The target is a lipoprotein from Limosilactobacillus.

Target sequence: MIIIAGCQNRQSVKVAYQNANQVQTALNQNKQLNGKYVKIKVTSVVTNDNYGYVMKSNDDDQQLRFVSKEKPKVKSGQTVTLKISSVEGNLGTYIIRYRNLTIN

Starting nanobody, numbered sequentially along the chain: QVQLQQSGGGLVQAGGSLRLSCAASGRTVFINILGWFRQAPGKEREFVGGINFSEDKTTYADSVRGRFTISRDDAKATVYLQMNSLKPEDTAVYYCATKPGSGSSFSESALTIWGQGTQVTVSS

Folding the sequences together gives this model.
């Protein structure tokens, strides 16, 4: 007889945006996203000389760049929740700094 | 709001070169395209060329193809128009223009944010 104890996450955060498309739509509408939690699927992590590590959320999404100086502990294909620290618009991209990265 | 600040321009002899700059300033909003236009005295404003930033793709009017080059510096949020082999018919006020958001059209009616213009005069 196998007894499986239920695990309940008691630390709940309100996720304001459930995917990268919602994040991009909100940013394109000039909404303030600083301090909000968002959920994204990570499709790749690459390095960039200016930003350090860049998480991209969608193979077809060329607009969102989630950047950090430290390597994020995430594998391609994983869904993560993160808290947006700042958003900077650039030529053809949003540069998004974040904290509190957790794997779903 | 995005503001476009133009610089460069001036007087140059035929065969010479100039580089125009168009810097996005203020509180930045995402932009995906930037177009260059020019208007000579007594003429309608015409498209010169443009860049789609997400595709990193440039396009040019036939009259300038091979002589003008659009490039970008993402760190400075600046687009350049390098104008080589200048001719007197290139004399005009040059404008950069964009729109906020993810559009891809360079039509003049689609672009809502315009730089102040800079004079380019090419003497023979």
């Amino acid at each position: 007889m196998i007894i499986i104890a239920g695990c309940q996450n008691r630390q709940s955060v309100k996720v304001a945006y459930q995917n990268a498309n919602q994040v991009q739509t909100a940013l394109n509408q000039n909404k303030q996203l600083n301090g909000k939690y968002v959920k994204i699927k990570v499709t790749s992590v690459v390095t960039n000389d200016n930003y350090g590590y860049v998480m991209k959320s969608n193979d077809d999404d060329q607009q969102l760049r989630f950047v950090s100086k430290e390597k994020p502990k995430v594998k391609s294909g994983q869904t993560v929740t993160l808290k947006i620290s700042s958003v900077e618009g650039n030529l053809g991209t949003y540069i998004i700094r974040y904290r509190n990265l957790t794997i779903n | 709001q995005v503001q476009l600040q133009q610089s460069g321009g001036g007087l140059v002899q035929a065969g010479g070169s100039l580089r125009l700059s168009c810097a996005a300033s203020g509180r930045t909003v995402f932009i995906n395209i930037l177009g260059w236009f020019r208007q000579a005295p007594g003429k309608e404003r015409e498209f010169v060329g443009g860049i789609n930033f997400s595709e990193d793709k440039t396009t040019y009017a036939d009259s300038v193809r091979g002589r003008f080059t659009i490039s970008r510096d993402d760190a400075k949020a600046t687009v350049y128009l390098q104008m080589n082999s200048l001719k007197p018919e290139d004399t005009a006020v040059y404008y950069c223009a964009t729109k906020p958001g993810s559009g891809s059209s360079f039509s003049e009616s689609a672009l809502t944010i315009w730089g102040q213009g800079t004079q380019v005069t090419v003497s023979s």

Every structure here is a computer model, and every binding outcome is a prediction drawn from those models rather than a measurement.

## Phe30Met

The binder's Phe30, in the CDR1 loop, rests against the target's Gln63, Gly92, Thr93 and Tyr94. Taken alone, the Phe30Met variant is predicted to bind more tightly than its parent, the starting design.

Met30 keeps those contacts, reaches target Gly89 and adds a backbone hydrogen bond to Tyr94. The binder's Arg27 also gains a salt bridge with target Glu88. Shedding the bulky ring may let the loop settle more easily. This variant becomes the parent.

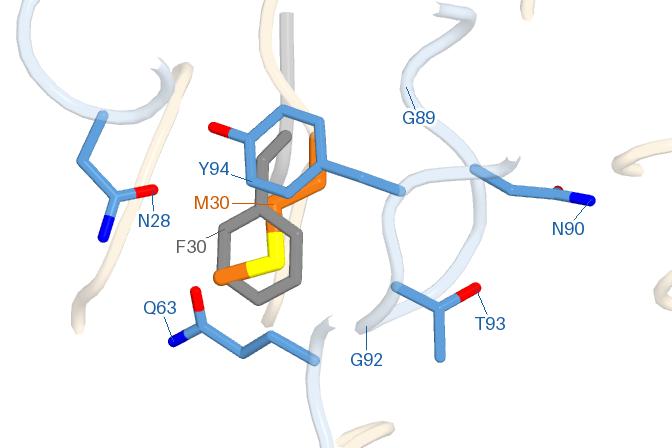
Phe30Met near target Gln63, Gly89 and Tyr94, with the old side chain gray, the new one orange and target residues blue. In every panel, a dashed line is a polar contact in that particular model; some don't hold up in repeat predictions, and the text doesn't count them.

## Val29Ala, Asn32Ile and Glu55Arg

In CDR1, Val29 leans on the target's Asn30 and Asn32 only grazes Gly92, while Glu55 in CDR2 has no lasting contact. With Val29Ala, Asn32Ile and Glu55Arg together, this is expected to be a far better binder than the parent.

The binder shifts position. Ala29 lies against target Gly89 and Tyr94, and its backbone hydrogen-bonds to Gln63 and Asn90. Ile32 meets Asp61 and Gln63, while Arg55 bonds to the backbone of Asp60 and rests on Gln62. The binder's Arg27 loses its salt bridge and moves toward target Asn28 and Asn30. A positive charge plausibly suits the two aspartates, but this variant cannot divide the credit. All three replacements carry forward.

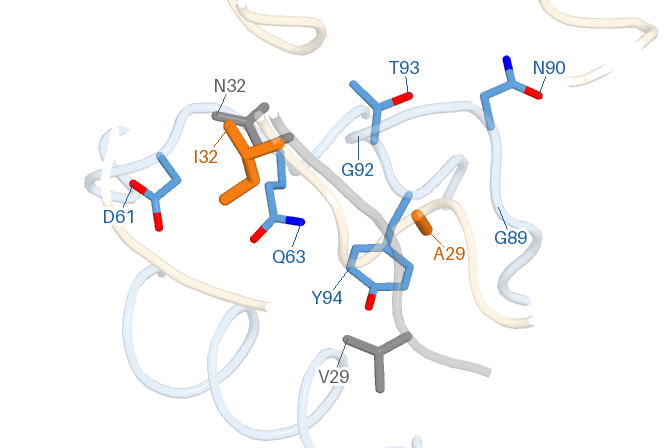
Val29Ala and Asn32Ile near target Asp61, Gln63 and Tyr94, with the old binder laid onto the new pose.

## Ala29Leu, Arg55Glu and Ser102Asp

Ala29 sits close against target Gly89 and Tyr94, Arg55 holds Asp60 and Gln62, and Ser102 in CDR3 hydrogen-bonds to Asp61. Put simply, Ala29Leu, Arg55Glu and Ser102Asp together are predicted to make the binder stick far less tightly.

The binder moves again. Leu29 ends up on target Asn28 and Asn30 without alanine's backbone bonds, Glu55 disengages, and Asp102 only brushes Asn28 and Gln63. Crowding at position 29 and added negative charge near the target's aspartates could both contribute. The parent stays.

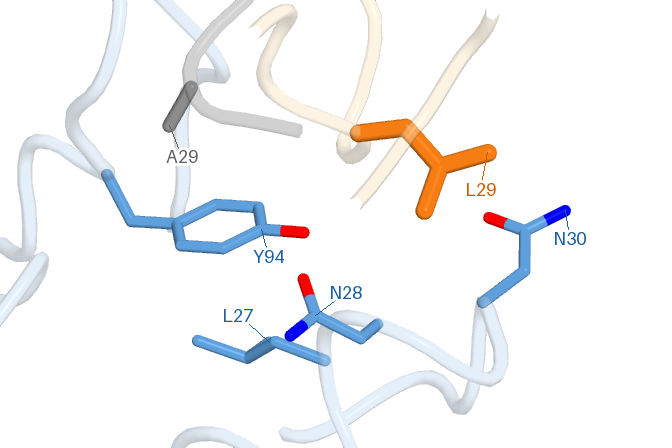
Ala29Leu near target Asn28, Asn30 and Tyr94, with the old binder laid onto the new pose.

## Arg55Pro

The binder's Arg55 bonds to the backbone of target Asp60 and lies against Gln62. On its own, the Arg55Pro variant is expected to bind much less tightly than the parent.

Pro55 finds no stable partner, and the binder's Arg27, Ala29 and Ile32 lose contacts too. Proline has neither arginine's reach nor a hydrogen bond donor, which probably costs CDR2 an anchor. The replacement is dropped.

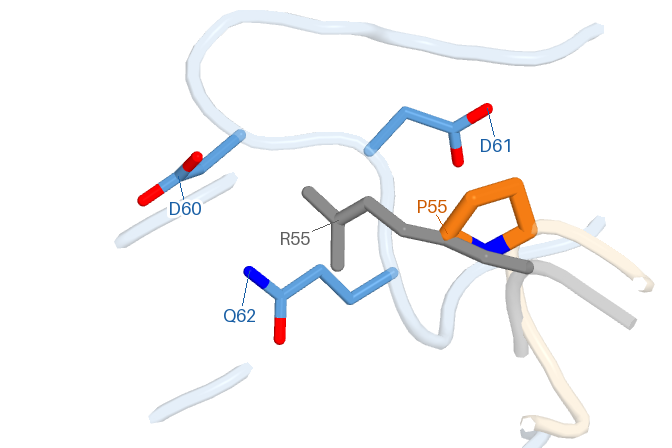
Arg55Pro beside target Asp60, Asp61 and Gln62.

## Phe53His

Phe53, in CDR2, covers the target's Leu91 and Gly92. With Phe53His, the nanobody is predicted to be a far poorer binder than the parent.

The model gives no reliable placement for this variant, so there are no new contacts to read. Histidine is smaller and more polar, and may be a poor partner for a greasy leucine. Phenylalanine stays.

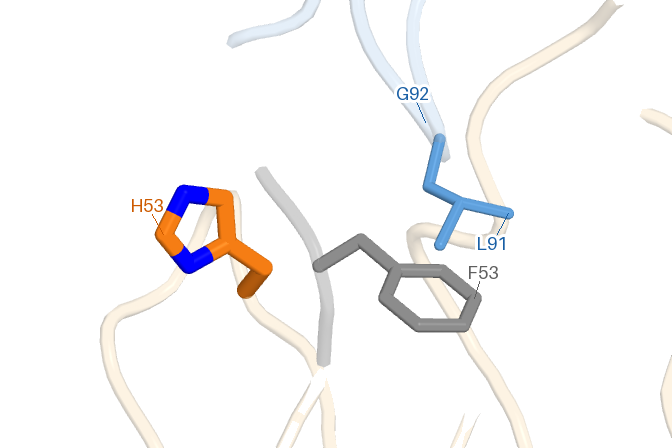
Phe53His near target Leu91 and Gly92, with the variant laid onto the parent's pose.

## Ile32Asp

The binder's Ile32 presses against target Asp61 and Gln63. In short, Ile32Asp is expected to make the binder hold on far less tightly.

Asp32 merely skims target Gly92. The binder's Arg55 also leaves Gln62, and Ser102 loses its bond to Asp61. The likely problem is trading a nonpolar packing surface for a negative charge beside an acidic loop. The parent keeps Ile32.

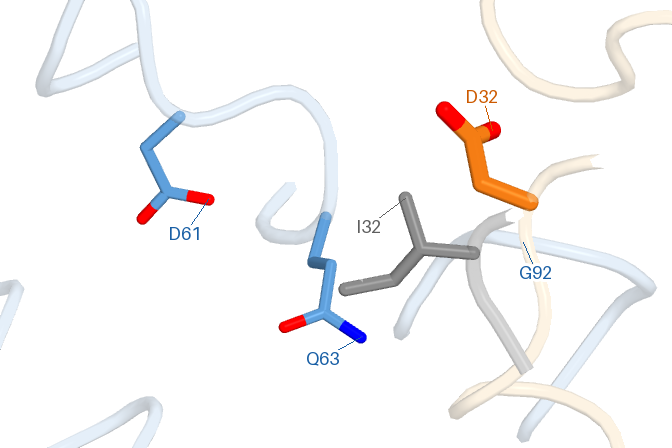
Ile32Asp with target Asp61, Gln63 and Gly92.

## Arg27Glu, Thr28Leu and Ile31Tyr

In CDR1, Arg27 bonds to the backbone of target Leu27 and Asn28, at the end of a helix, and rests on Asn30. Thr28 touches Leu91, and both Thr28 and Ile31 pair their backbones with Gly92. The variant combining Arg27Glu, Thr28Leu and Ile31Tyr is predicted to bind far less tightly than the parent.

The Gly92 bonds survive, but Glu27 loses its hold and Leu28 moves to target Asn90. A new salt bridge between binder Asp56 and target Lys56 does not appear to compensate. Glutamate cannot donate hydrogen bonds to backbone carbonyls as arginine does, though any of the replacements could be responsible. None is kept.

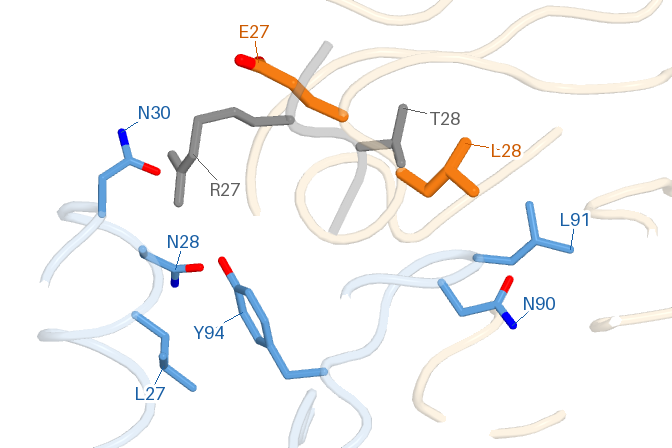
Thr28Leu and Arg27Glu near target Leu27, Asn28, Asn30, Asn90 and Leu91.

## Ile31Ala

The binder's Ile31 engages the target through a backbone bond to Gly92. Ile31Ala is expected to give a poorer binder than the parent.

Ala31 keeps that bond, so its own contacts do not explain the result. The binder's Ile32 and Ser54 lose contact with target Asp61, and Arg55 trades its Asp60 bond for a salt bridge with Asp61. Isoleucine may help shape the loop, and it stays.

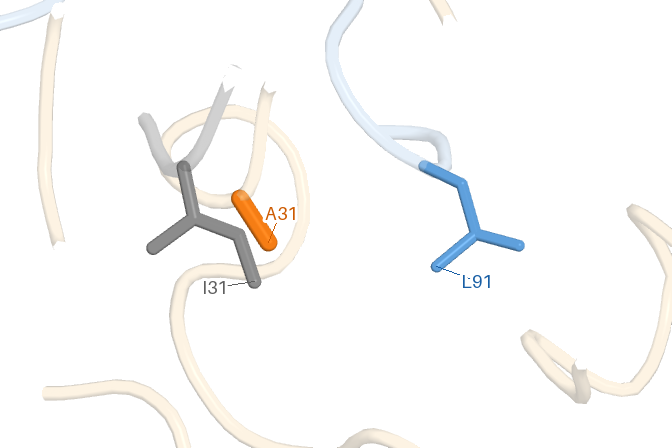
Ile31Ala beside target Leu91.

## Thr28Asn

The binder's Thr28 rests on target Leu91 and pairs its backbone with Gly92. Put simply, Thr28Asn should make the binder stick far less tightly, according to the prediction.

The binder shifts, leaving its new asparagine in only glancing contact with target residues such as Val87 and Tyr94. Neighboring Ala29 loses its backbone bonds. Threonine's branched side chain may both fit against Leu91 and hold the backbone in shape for pairing. The parent is unchanged.

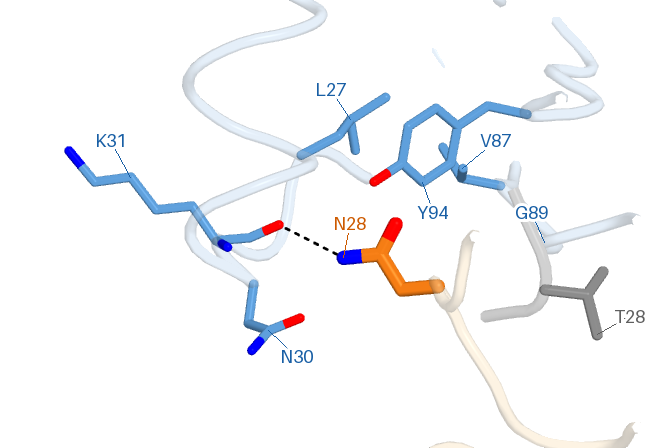
Thr28Asn near target Val87, Gly89 and Tyr94, with the old binder laid onto the new pose.

## Arg55Glu

Arg55, the binder's link to target Asp60 and Gln62, now reverts to the starting glutamate with no other change. Taken alone, the Arg55Glu variant is computed to bind much less tightly than the parent.

Glu55 makes no sustained contact, and the binder's Ile32 comes away from target Asp61 and Gln63. This isolates position 55 as important to the parent. Glutamate cannot replace arginine's hydrogen bond and is probably repelled by the aspartates. Arginine stays.

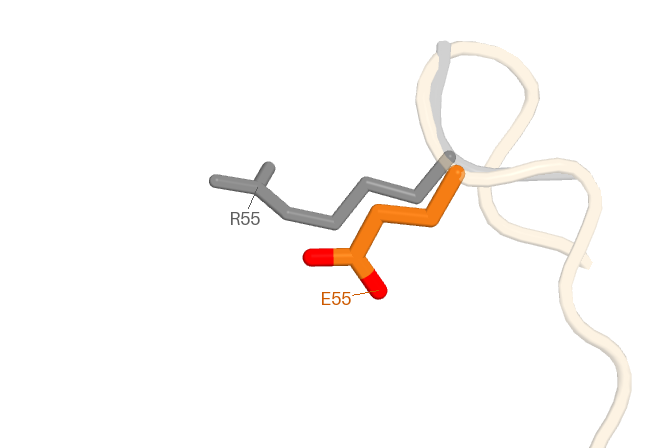
Arg55Glu, with the old binder laid onto the new pose and no target residue close enough to draw.

## Arg55Tyr

The binder's Arg55 both leans on target Gln62 and bonds to Asp60. With Arg55Tyr, the predicted result is a far poorer binder than the parent.

Tyr55 preserves the Gln62 contact but not the hydrogen bond. Bulk alone seems insufficient, which points to arginine's charged, hydrogen-bonding tip. Tyrosine is not kept.

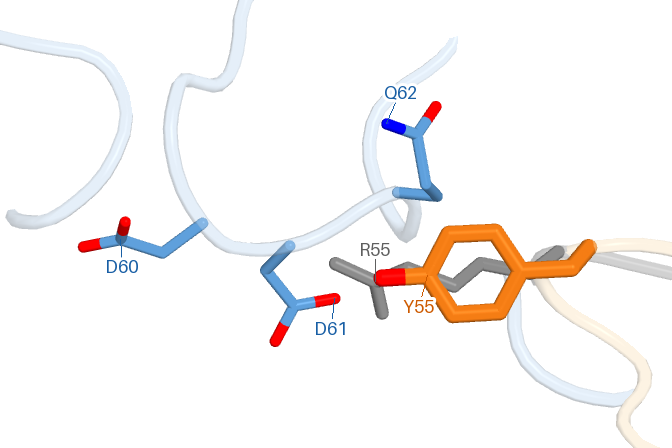
Arg55Tyr near target Asp60, Asp61 and Gln62.

## Arg55Asn

The parent's Arg55 extends to the target's Asp60 backbone and Gln62. In plain terms, Arg55Asn is predicted to loosen the binder's grip considerably.

Asn55 has no settled contact, and the binder's Ile32 and Ser54 let go of target Asp61. Asparagine can donate hydrogen bonds, but it is short and neutral. Together with proline, glutamate and tyrosine, it suggests that this site needs both reach and positive charge. The parent stands.

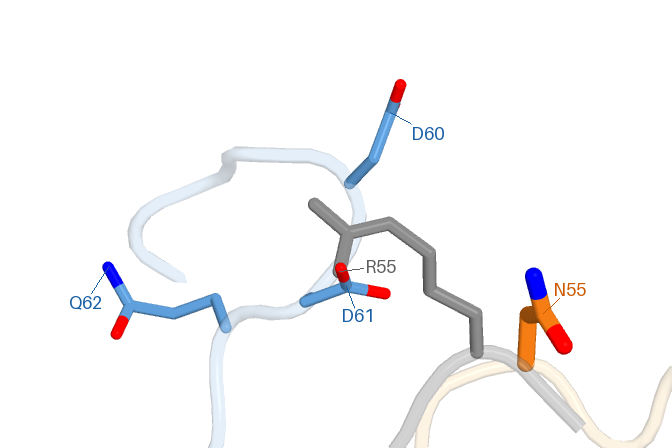
Arg55Asn alongside target Asp60, Asp61 and Gln62.

## Met30Thr

Since the shift that came with Ala29, Ile32 and Arg55, the binder's Met30 only brushes target Asn28, Gln63 and Tyr94. By itself, the Met30Thr variant is predicted to bind more tightly than the parent.

Thr30 brushes the same residues, so the contacts offer no explanation. Perhaps a compact, polar side chain suits a position that no longer packs closely. This variant becomes the parent.

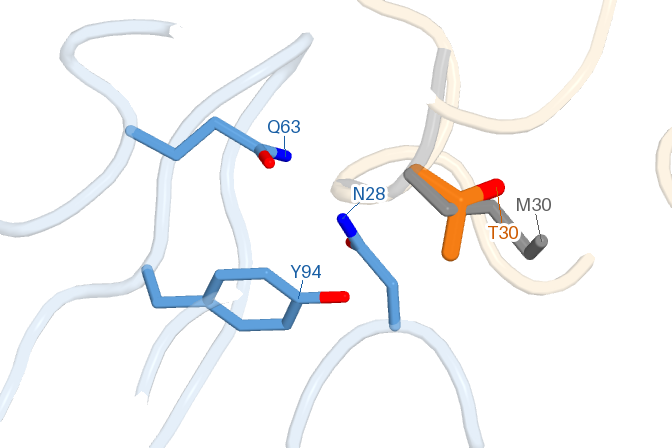
Met30Thr near target Asn28, Gln63 and Tyr94.

## Ser54Asn

Ser54, in CDR2, bonds to the backbone of target Asp61, rests on Gln62 and uses its own backbone to bond to Arg65. Ser54Asn is expected to make a far poorer binder than the parent.

Asn54 keeps the Gln62 and Arg65 contacts but loses Asp61, and neighboring Arg55 loses its bond to Asp60. Serine's small hydroxyl probably fits where a larger amide cannot. Serine stays.

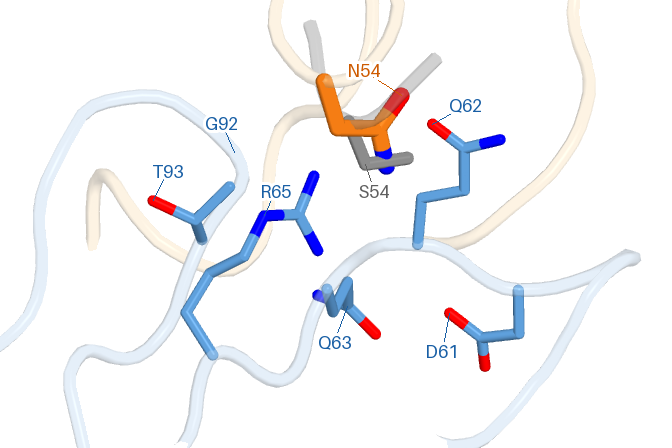
Ser54Asn with target Asp61, Gln62 and Arg65.

## Thr28Asn, Ala29Gly and Ile32Asn

In CDR1, Thr28 contacts target Leu91 and Gly92, Ala29 contacts Gln63, Asn90 and Tyr94, and Ile32 meets Asp61 and Gln63. Put simply, Thr28Asn, Ala29Gly and Ile32Asn together are expected to make the binder stick far less tightly.

No dependable binding arrangement emerges. Thr28Asn already fared badly alone, so the other replacements cannot be judged, although glycine could loosen the loop and asparagine offers less nonpolar surface than isoleucine. All three are discarded.

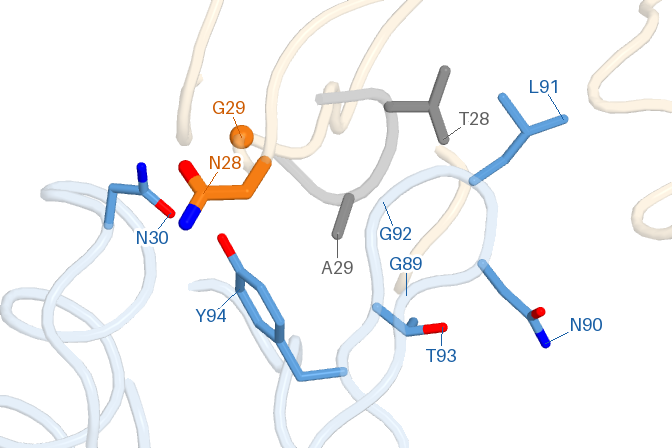
Ala29Gly and Thr28Asn near target Asn90, Leu91, Gly92 and Tyr94, with the variant laid onto the parent's pose.

## Arg27Gly, Phe53Trp and Ser54Glu

The binder's Arg27 bonds to target Leu27, Asn28 and Asn30, Phe53 covers Leu91 and Gly92, and Ser54 engages Asp61, Gln62 and Arg65. The variant with Arg27Gly, Phe53Trp and Ser54Glu is predicted to bind far less tightly than the parent.

The model cannot place it with confidence. Glycine removes a bonding side chain, tryptophan adds bulk, and glutamate brings negative charge toward the acidic loop. Any of these could matter, and none carries forward.

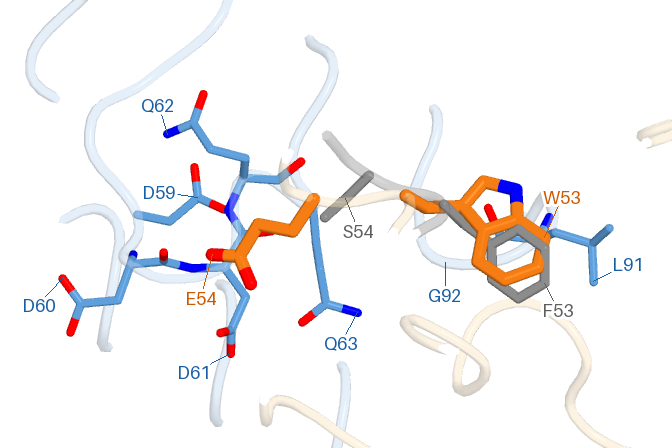
Ser54Glu and Phe53Trp near target Asp61, Gln62, Leu91 and Gly92, with the variant laid onto the parent's pose.

## Glu108Pro

The binder's Glu108, in CDR3, has no persistent contact with the target. With Glu108Pro, predicted binding is about on par with the parent.

Pro108 makes no lasting contact either, so the change is probably tolerated because it lies outside the interface. The parent is retained.

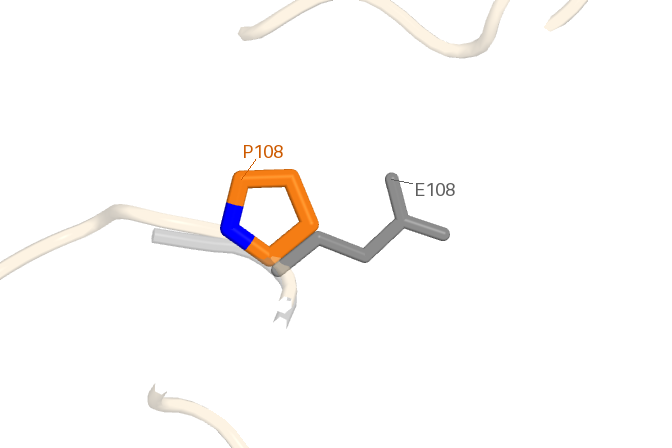
Glu108Pro, with no target residue near enough to draw.

## What this target wants

The best design is the Met30Thr variant, which differs from the start by Val29Ala, Phe30Thr, Asn32Ile and Glu55Arg. It has a confidently modeled interface and is predicted to bind far better than the starting nanobody.

Final sequence: QVQLQQSGGGLVQAGGSLRLSCAASGRTATIIILGWFRQAPGKEREFVGGINFSRDKTTYADSVRGRFTISRDDAKATVYLQMNSLKPEDTAVYYCATKPGSGSSFSESALTIWGQGTQVTVSS

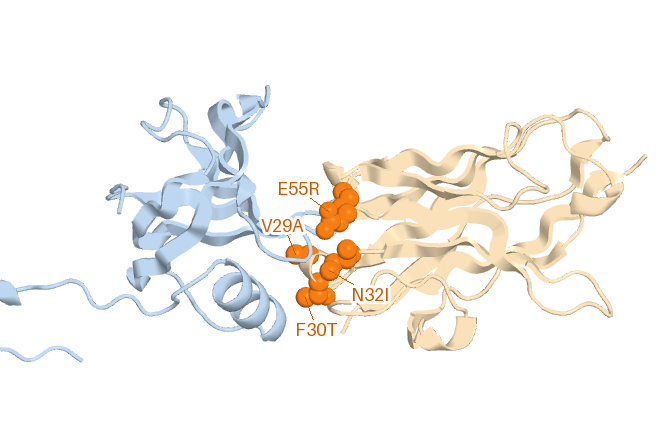
The final complex, with the target pale blue, the binder pale orange and side chains that differ from the start as orange spheres.

The predictions favor an interface carried by CDR1 and CDR2. Around the target's Asn90 to Tyr94, they favor backbone pairing through the binder's Thr28, Ala29 and Ile31, with nonpolar Phe53 over Leu91. Branched side chains fare best at 28 and 31, and threonine is preferred to methionine at 30. A small residue at 29 and arginine at 27, reaching the target's helix, also look useful, though neither was tested alone.

Along the target's Asp60 to Gln63, the predictions favor nonpolar Ile32, small Ser54 and long, positive Arg55, with Ser102 adding a hydrogen bond from CDR3. They argue against negative charge facing this loop, a polar ring at 53, an amide at 28 or 54, and giving up the arginine at 55.